Interviewer: A tryptophan in a loop, beside a helix bearing glutamate and histidine, marks this site on a helix-turn-helix domain-containing protein from Devosia. The target sequence is MSQQQHHPTPAQIRAGRALVDWSQQELAGHSGIGRRTVAAYENGGNRVMPTSVVAMKEALERAGIRFSGEDEPEGVHRVPASREIPDRDVR

The starting antibody Fv is VH: EVQLVESGGGLVQPGKSLKLSCEASGFTFSSYIMHWVRQAPGRGLESVAYIFMDGSSTKYADAVKGRFTVSRDNAKNLLFLQMNILKSEDTAMYYCAREVQLALYWGQGTMVTVSS VL: DIQMTQSPSSLPASLGDRVTINCQASQDIFKSLNWYQQKPGKAPKLLIYYATKLADGVPSRFSGSGSGRDSSFTISSLESEDIGSYYCQQQFGQPMTFGPGTKLEIK

How should we read the results?

Designer: Every structure and binding outcome here is computed, and none has experimental support. Antibody residues carry HC or LC for heavy or light chain, numbered sequentially along each. Unlabelled residues belong to the target.

Interviewer: The starting design is our template. What about LC Gln91Trp/Phe92Thr, in CDR-L3?

Designer: LC Gln91 grazes His30, and LC Phe92 rests against Gly29 and His30. The pair gives a large predicted loss. LC Trp91 reaches Arg62 and bonds to His30 through its backbone, while LC Thr92 keeps only Gly29. The antibody moves, perhaps to fit the indole, and HC Gln101 loses its hold on Ala63, Gly64 and Val79.

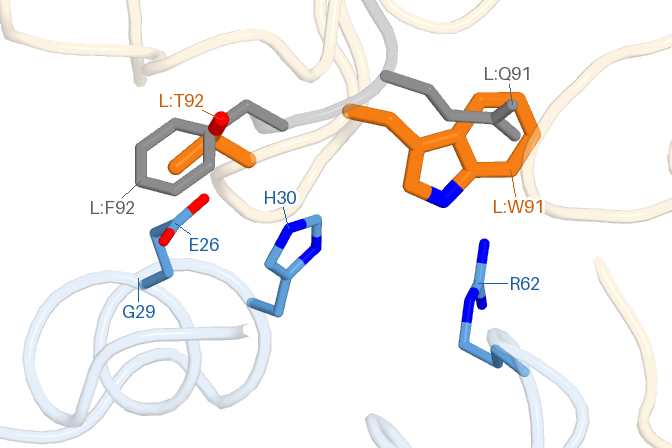
LC Gln91Trp/Phe92Thr near Glu26, Gly29, His30 and Arg62, with old side chains gray, new ones orange and target residues blue. Dashes in these pictures mark polar contacts in a single prediction; the description keeps to bonds found in a majority of the models.

Interviewer: And LC Phe30Lys, in CDR-L1?

Designer: The ring lies against Gln25 and Glu26. Replacing it with lysine is predicted to impair binding severely. No reliable placement emerges, so contacts cannot explain why, but a nearby glutamate is evidently no guarantee that a positive charge will suit.

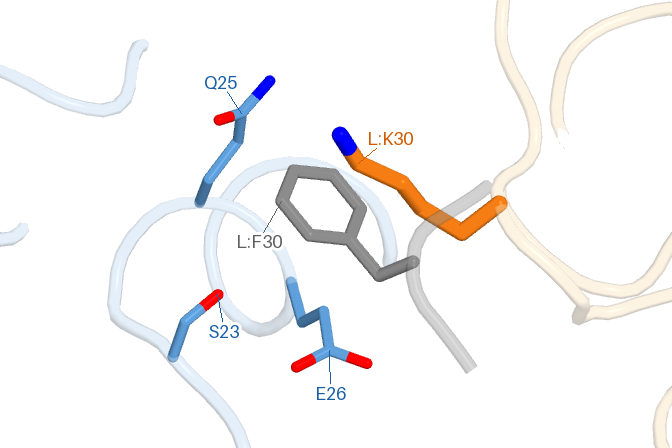
LC Phe30Lys with Ser23, Gln25 and Glu26.

Interviewer: What does LC Tyr50Asn/Phe92Ser do?

Designer: LC Tyr50, in CDR-L2, touches Trp22 and hydrogen-bonds to Glu26 and the Asp21 backbone; LC Phe92 covers Gly29 and His30. Predicted binding is about unchanged, and the template stays. LC Asn50 falls out of contact, but the antibody resettles with backbone bonds from LC Gln91 and LC Ser92 to His30, which may compensate.

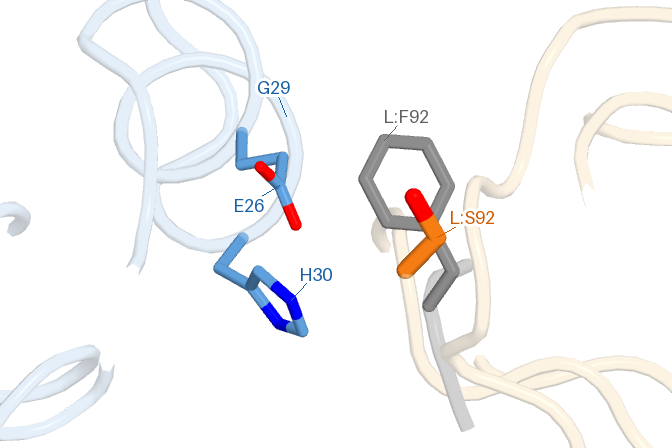
LC Phe92Ser with Glu26, Gly29 and His30.

Interviewer: How about LC Gln91Thr/Gln94Asp?

Designer: These CDR-L3 glutamines only brush His30 and Arg62, respectively. The result is a predicted gain, and this candidate becomes the template. LC Thr91 still skims His30, LC Asp94 finds no lasting partner, and LC Phe92 adds contact with Glu26. Shorter side chains may help the loop settle, though the contacts explain little.

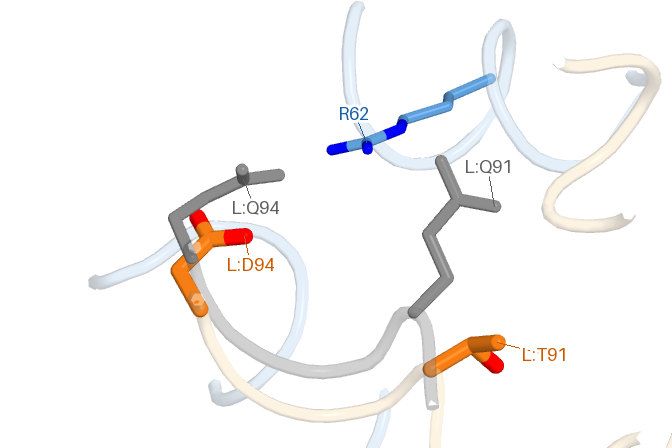
LC Gln91Thr/Gln94Asp with Arg62.

Interviewer: What happens with HC Ala103Arg/LC Phe30Gly?

Designer: HC Ala103, in CDR-H3, has no consistent partner, while LC Phe30 leans on Gln25 and Glu26. By the model, this candidate is more likely to bind, so both substitutions carry forward. HC Arg103 just reaches Ala81 and LC Gly30 hardly meets Glu26, but the LC Lys31 backbone now bonds to Glu26. Removing the ring may let CDR-L1 approach the helix, although the pair shares the credit.

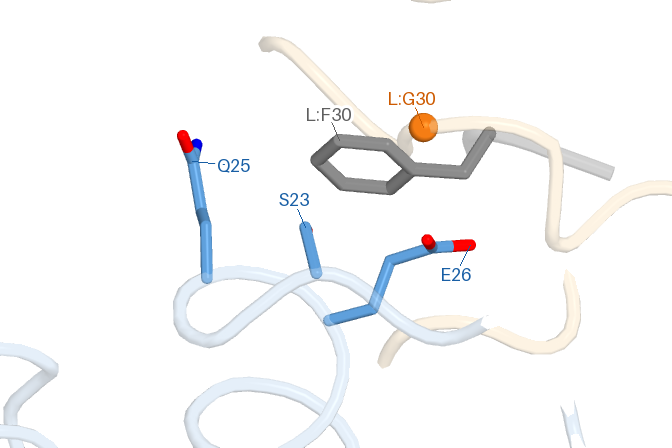
LC Phe30Gly with Ser23, Gln25 and Glu26.

Interviewer: And LC Met96Trp?

Designer: This CDR-L3 methionine sits at the fringe of Arg62. The substitution is predicted to improve binding and joins the template. The contacts do not show why: tryptophan is equally marginal, and a salt bridge that LC Asp94 has meanwhile formed with Arg62 disappears.

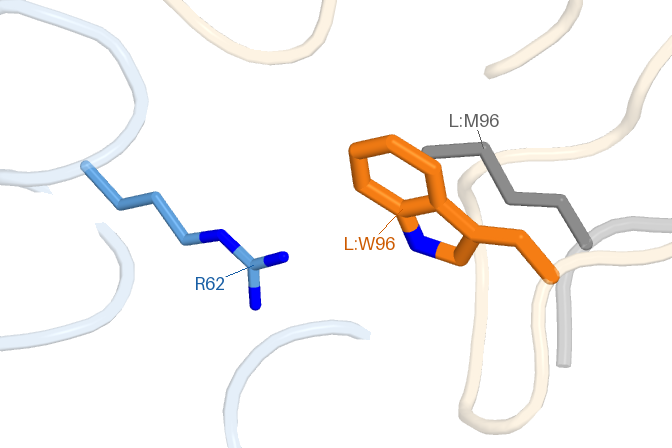
LC Met96Trp with Arg62.

Interviewer: What about HC Leu102Tyr/Arg103Tyr, in CDR-H3?

Designer: HC Leu102 nestles among Trp22, Arg62 and Ala63, and HC Arg103 skims Ala81. This is a predicted loss. HC Tyr102 keeps those partners and adds His30 and a bond to the Ala59 backbone, while HC Tyr103 rests on Ala81. Two rings may crowd the site, but the added contacts leave the loss unexplained.

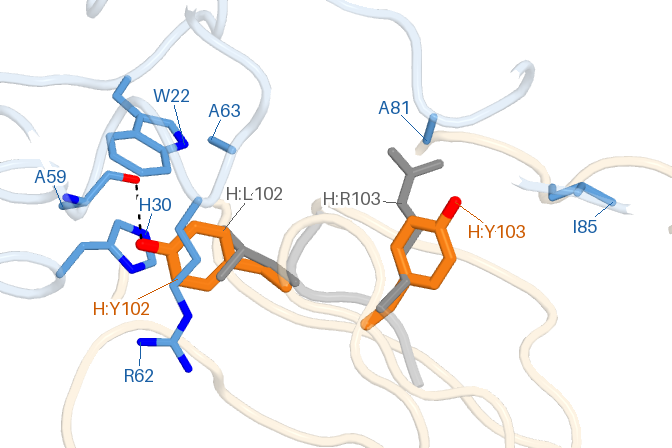
HC Leu102Tyr/Arg103Tyr with Trp22, His30, Ala59, Arg62, Ala63, Ala81 and Ile85.

Interviewer: How does LC Gly30Phe/Thr91Gly fare?

Designer: LC Gly30 brushes Glu26, and the LC Thr91 backbone now bonds to His30. The model makes this candidate less likely to bind. The ring regains Gln25 and Glu26, but the antibody shifts and the backbone bonds from LC positions 31 and 91 vanish. Either substitution could be loosening the fit against the helix.

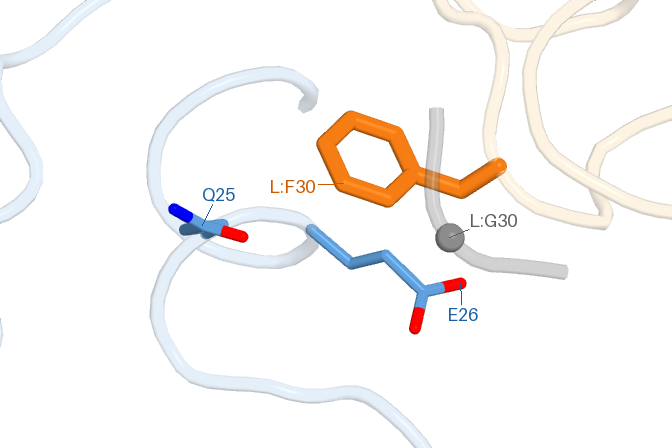
LC Gly30Phe with Gln25 and Glu26.

Interviewer: And LC Ser32His, in CDR-L1?

Designer: The serine hydrogen-bonds to Glu26 and His30 through its side chain, and to Glu26 through its backbone. A large predicted loss follows. Histidine bonds to both and reaches Trp22, yet LC positions 31 and 32 lose their backbone bonds to Glu26, and LC Tyr50 slips off Trp22. The ring probably holds the loop too far out.

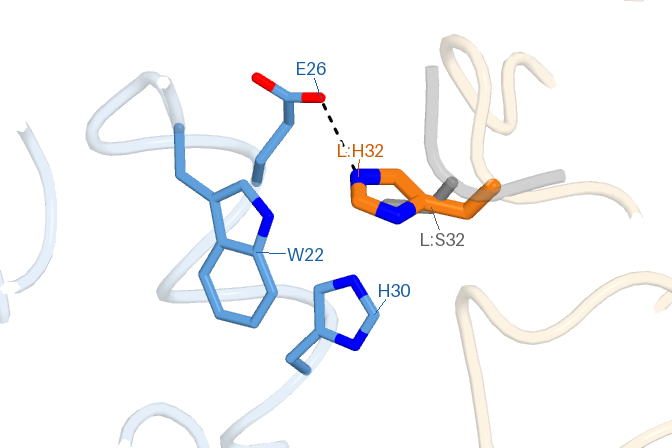
LC Ser32His with Trp22, Glu26 and His30.

Interviewer: What about LC Ser32Asn?

Designer: It replaces the same serine bridging Glu26 and His30, and predicted binding again falls sharply. Asparagine bonds to both, but the same backbone bonds disappear. This suggests that size matters here as well as polarity.

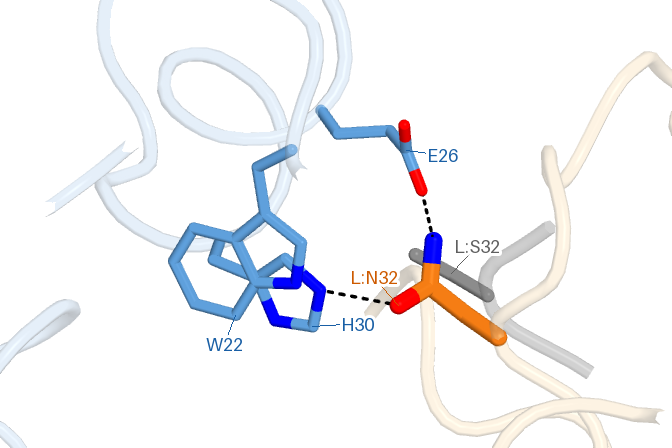
LC Ser32Asn with Trp22, Glu26 and His30.

Interviewer: What does LC Asp28Asn do?

Designer: This CDR-L1 aspartate only grazes Gln25. There is no appreciable predicted change, and it is not kept. Asparagine grazes Gln25 too, despite some movement of the antibody, so charge seems unimportant at this edge.

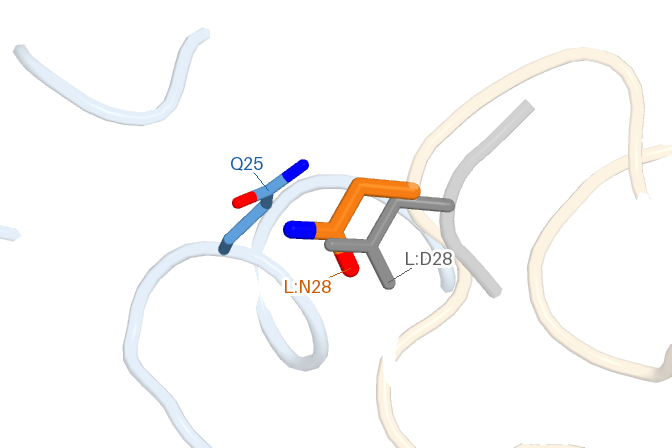
LC Asp28Asn with Gln25.

Interviewer: And LC Thr91Asp/Phe92Asp?

Designer: Both bond to His30 through their backbones, and LC Phe92 spreads over Gln25, Glu26 and Gly29. By the model, the candidate is far less likely to bind, and no dependable arrangement appears. Two carboxylates near Glu26 could bring repulsion and be costly to strip of water.

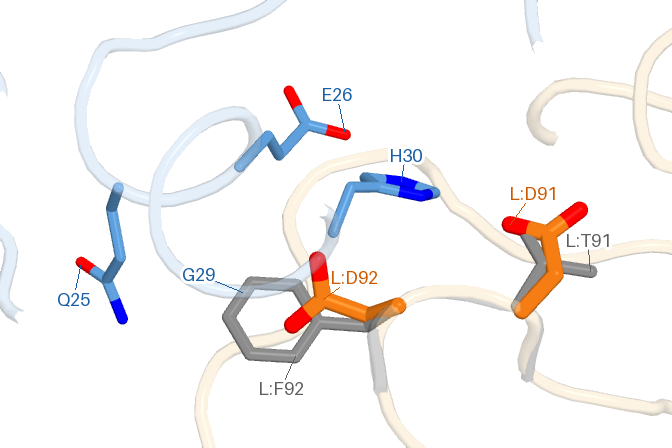
LC Thr91Asp/Phe92Asp laid onto the template's pose, with Gln25, Glu26, Gly29 and His30.

Interviewer: What about LC Gly30Phe alone?

Designer: The glycine makes only glancing contact with Glu26. Restoring the ring is predicted to impair binding. It covers Gln25 and Glu26, but the antibody moves, and LC Lys31 and LC Ser32 lose their bonds to Glu26. This isolates glycine's advantage in this template, probably the room it leaves for those bonds.

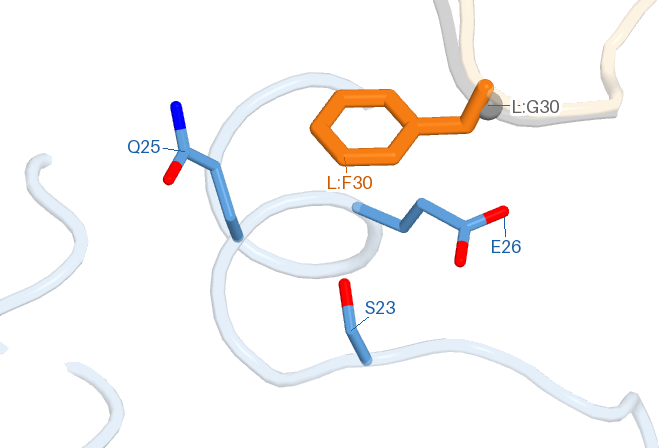
LC Gly30Phe with Ser23, Gln25 and Glu26.

Interviewer: How about LC Asp56Leu, in CDR-L2?

Designer: The aspartate has no regular partner in this template. Predicted binding stays level, so we keep aspartate. Leucine just reaches Asp89, and HC Val2 meets Pro86, contacts probably too peripheral to matter.

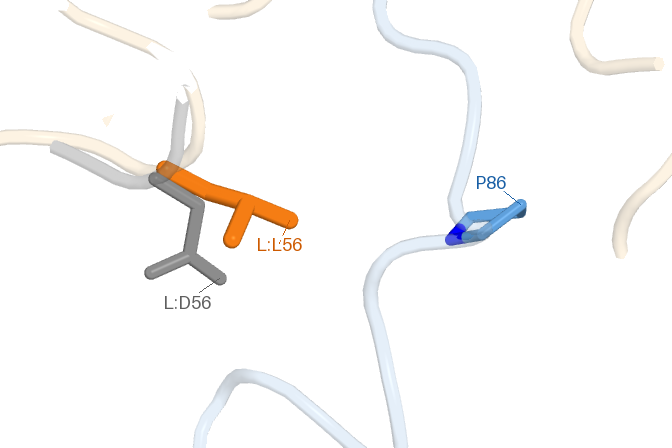
LC Asp56Leu with Pro86.

Interviewer: And LC Ser32Val/Tyr50Phe?

Designer: LC Ser32 bonds to Glu26 and His30; LC Tyr50 bonds to Glu26 and the Asp21 backbone while lying against Trp22. The predicted loss is large. Both replacements still touch the target, but their hydrogen bonds are gone. Removing both hydroxyls probably leaves Glu26 covered and short of polar partners.

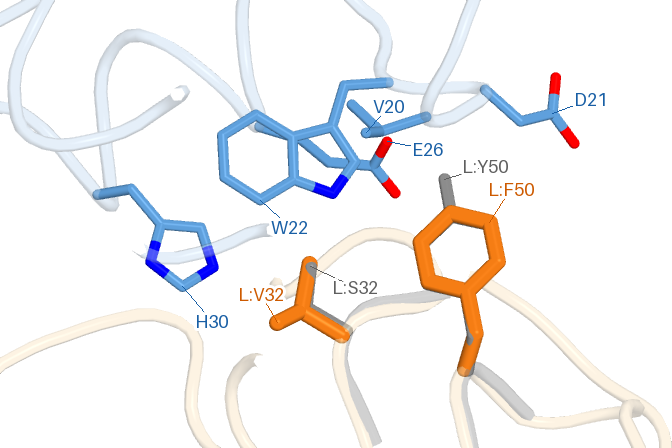
LC Ser32Val/Tyr50Phe with Val20, Asp21, Trp22, Glu26 and His30.

Interviewer: What happens with LC Lys31Leu/Thr91Ser?

Designer: Their backbones bond to Glu26 and His30, respectively. The pair is predicted to impair binding greatly. Both bonds survive, but the antibody shifts, LC Ser32 loses its backbone bond to Glu26, and HC Tyr32 leaves Glu84. The original side chains may help position the loops; which matters more is unresolved.

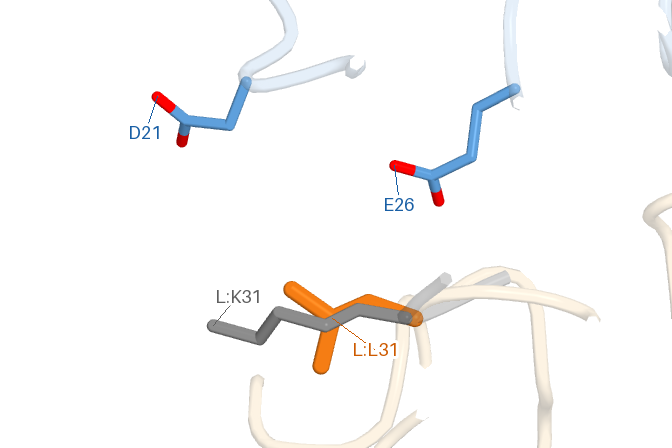
LC Lys31Leu with Asp21 and Glu26.

Interviewer: And HC Glu99Leu, in CDR-H3?

Designer: The glutamate forms a salt bridge with Arg62. Leucine brings a predicted loss. It touches Arg62 but cannot balance its charge, and the antibody moves, drawing HC Gln101 off Ala63 and Gly64. The bridge likely helps anchor this loop.

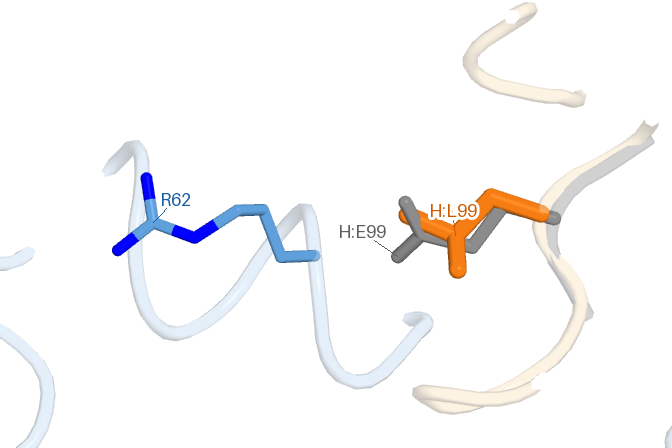
HC Glu99Leu with Arg62, the old binder laid onto the new pose.

Interviewer: Which design comes out best?

Designer: The one carrying HC Ala103Arg and LC Phe30Gly/Gln91Thr/Gln94Asp/Met96Trp, a large predicted gain over the start with a confidently modelled interface. Its sequence is VH: EVQLVESGGGLVQPGKSLKLSCEASGFTFSSYIMHWVRQAPGRGLESVAYIFMDGSSTKYADAVKGRFTVSRDNAKNLLFLQMNILKSEDTAMYYCAREVQLRLYWGQGTMVTVSS VL: DIQMTQSPSSLPASLGDRVTINCQASQDIGKSLNWYQQKPGKAPKLLIYYATKLADGVPSRFSGSGSGRDSSFTISSLESEDIGSYYCQQTFGDPWTFGPGTKLEIK

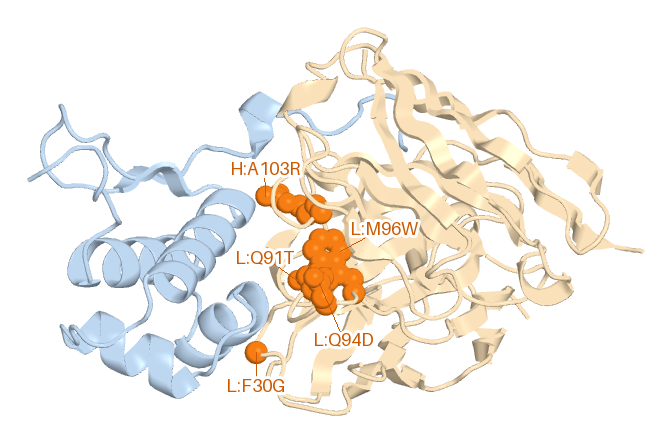
The final complex, with the target pale blue, the binder pale orange and side chains that differ from the start as orange spheres.

Interviewer: So what does this target want from a binder?

Designer: The predictions favor a close, hydrogen-bonded fit against Glu26 and His30: glycine at LC 30, a small hydroxyl-bearing serine at LC 32, and backbone bonds from LC 31, 32, 91 and 92. LC Tyr50 and LC Phe92 add aromatic cover, although an earlier template tolerates replacing both. Tryptophan is preferred to methionine at LC 96, for unclear reasons.

On the heavy chain, they favor an acid at HC 99 facing Arg62. The best design also keeps HC Leu102 among Trp22, Arg62 and Ala63, and HC Gln101 bonded to the Val79 backbone.

They disfavor lysine or phenylalanine at LC 30, larger residues at LC 32, stripping the hydroxyls from LC 32 and 50 together, paired aspartates at LC 91 and 92, and paired tyrosines at HC 102 and 103. Extra contact tends not to improve predicted binding when it costs the backbone bonds to Glu26.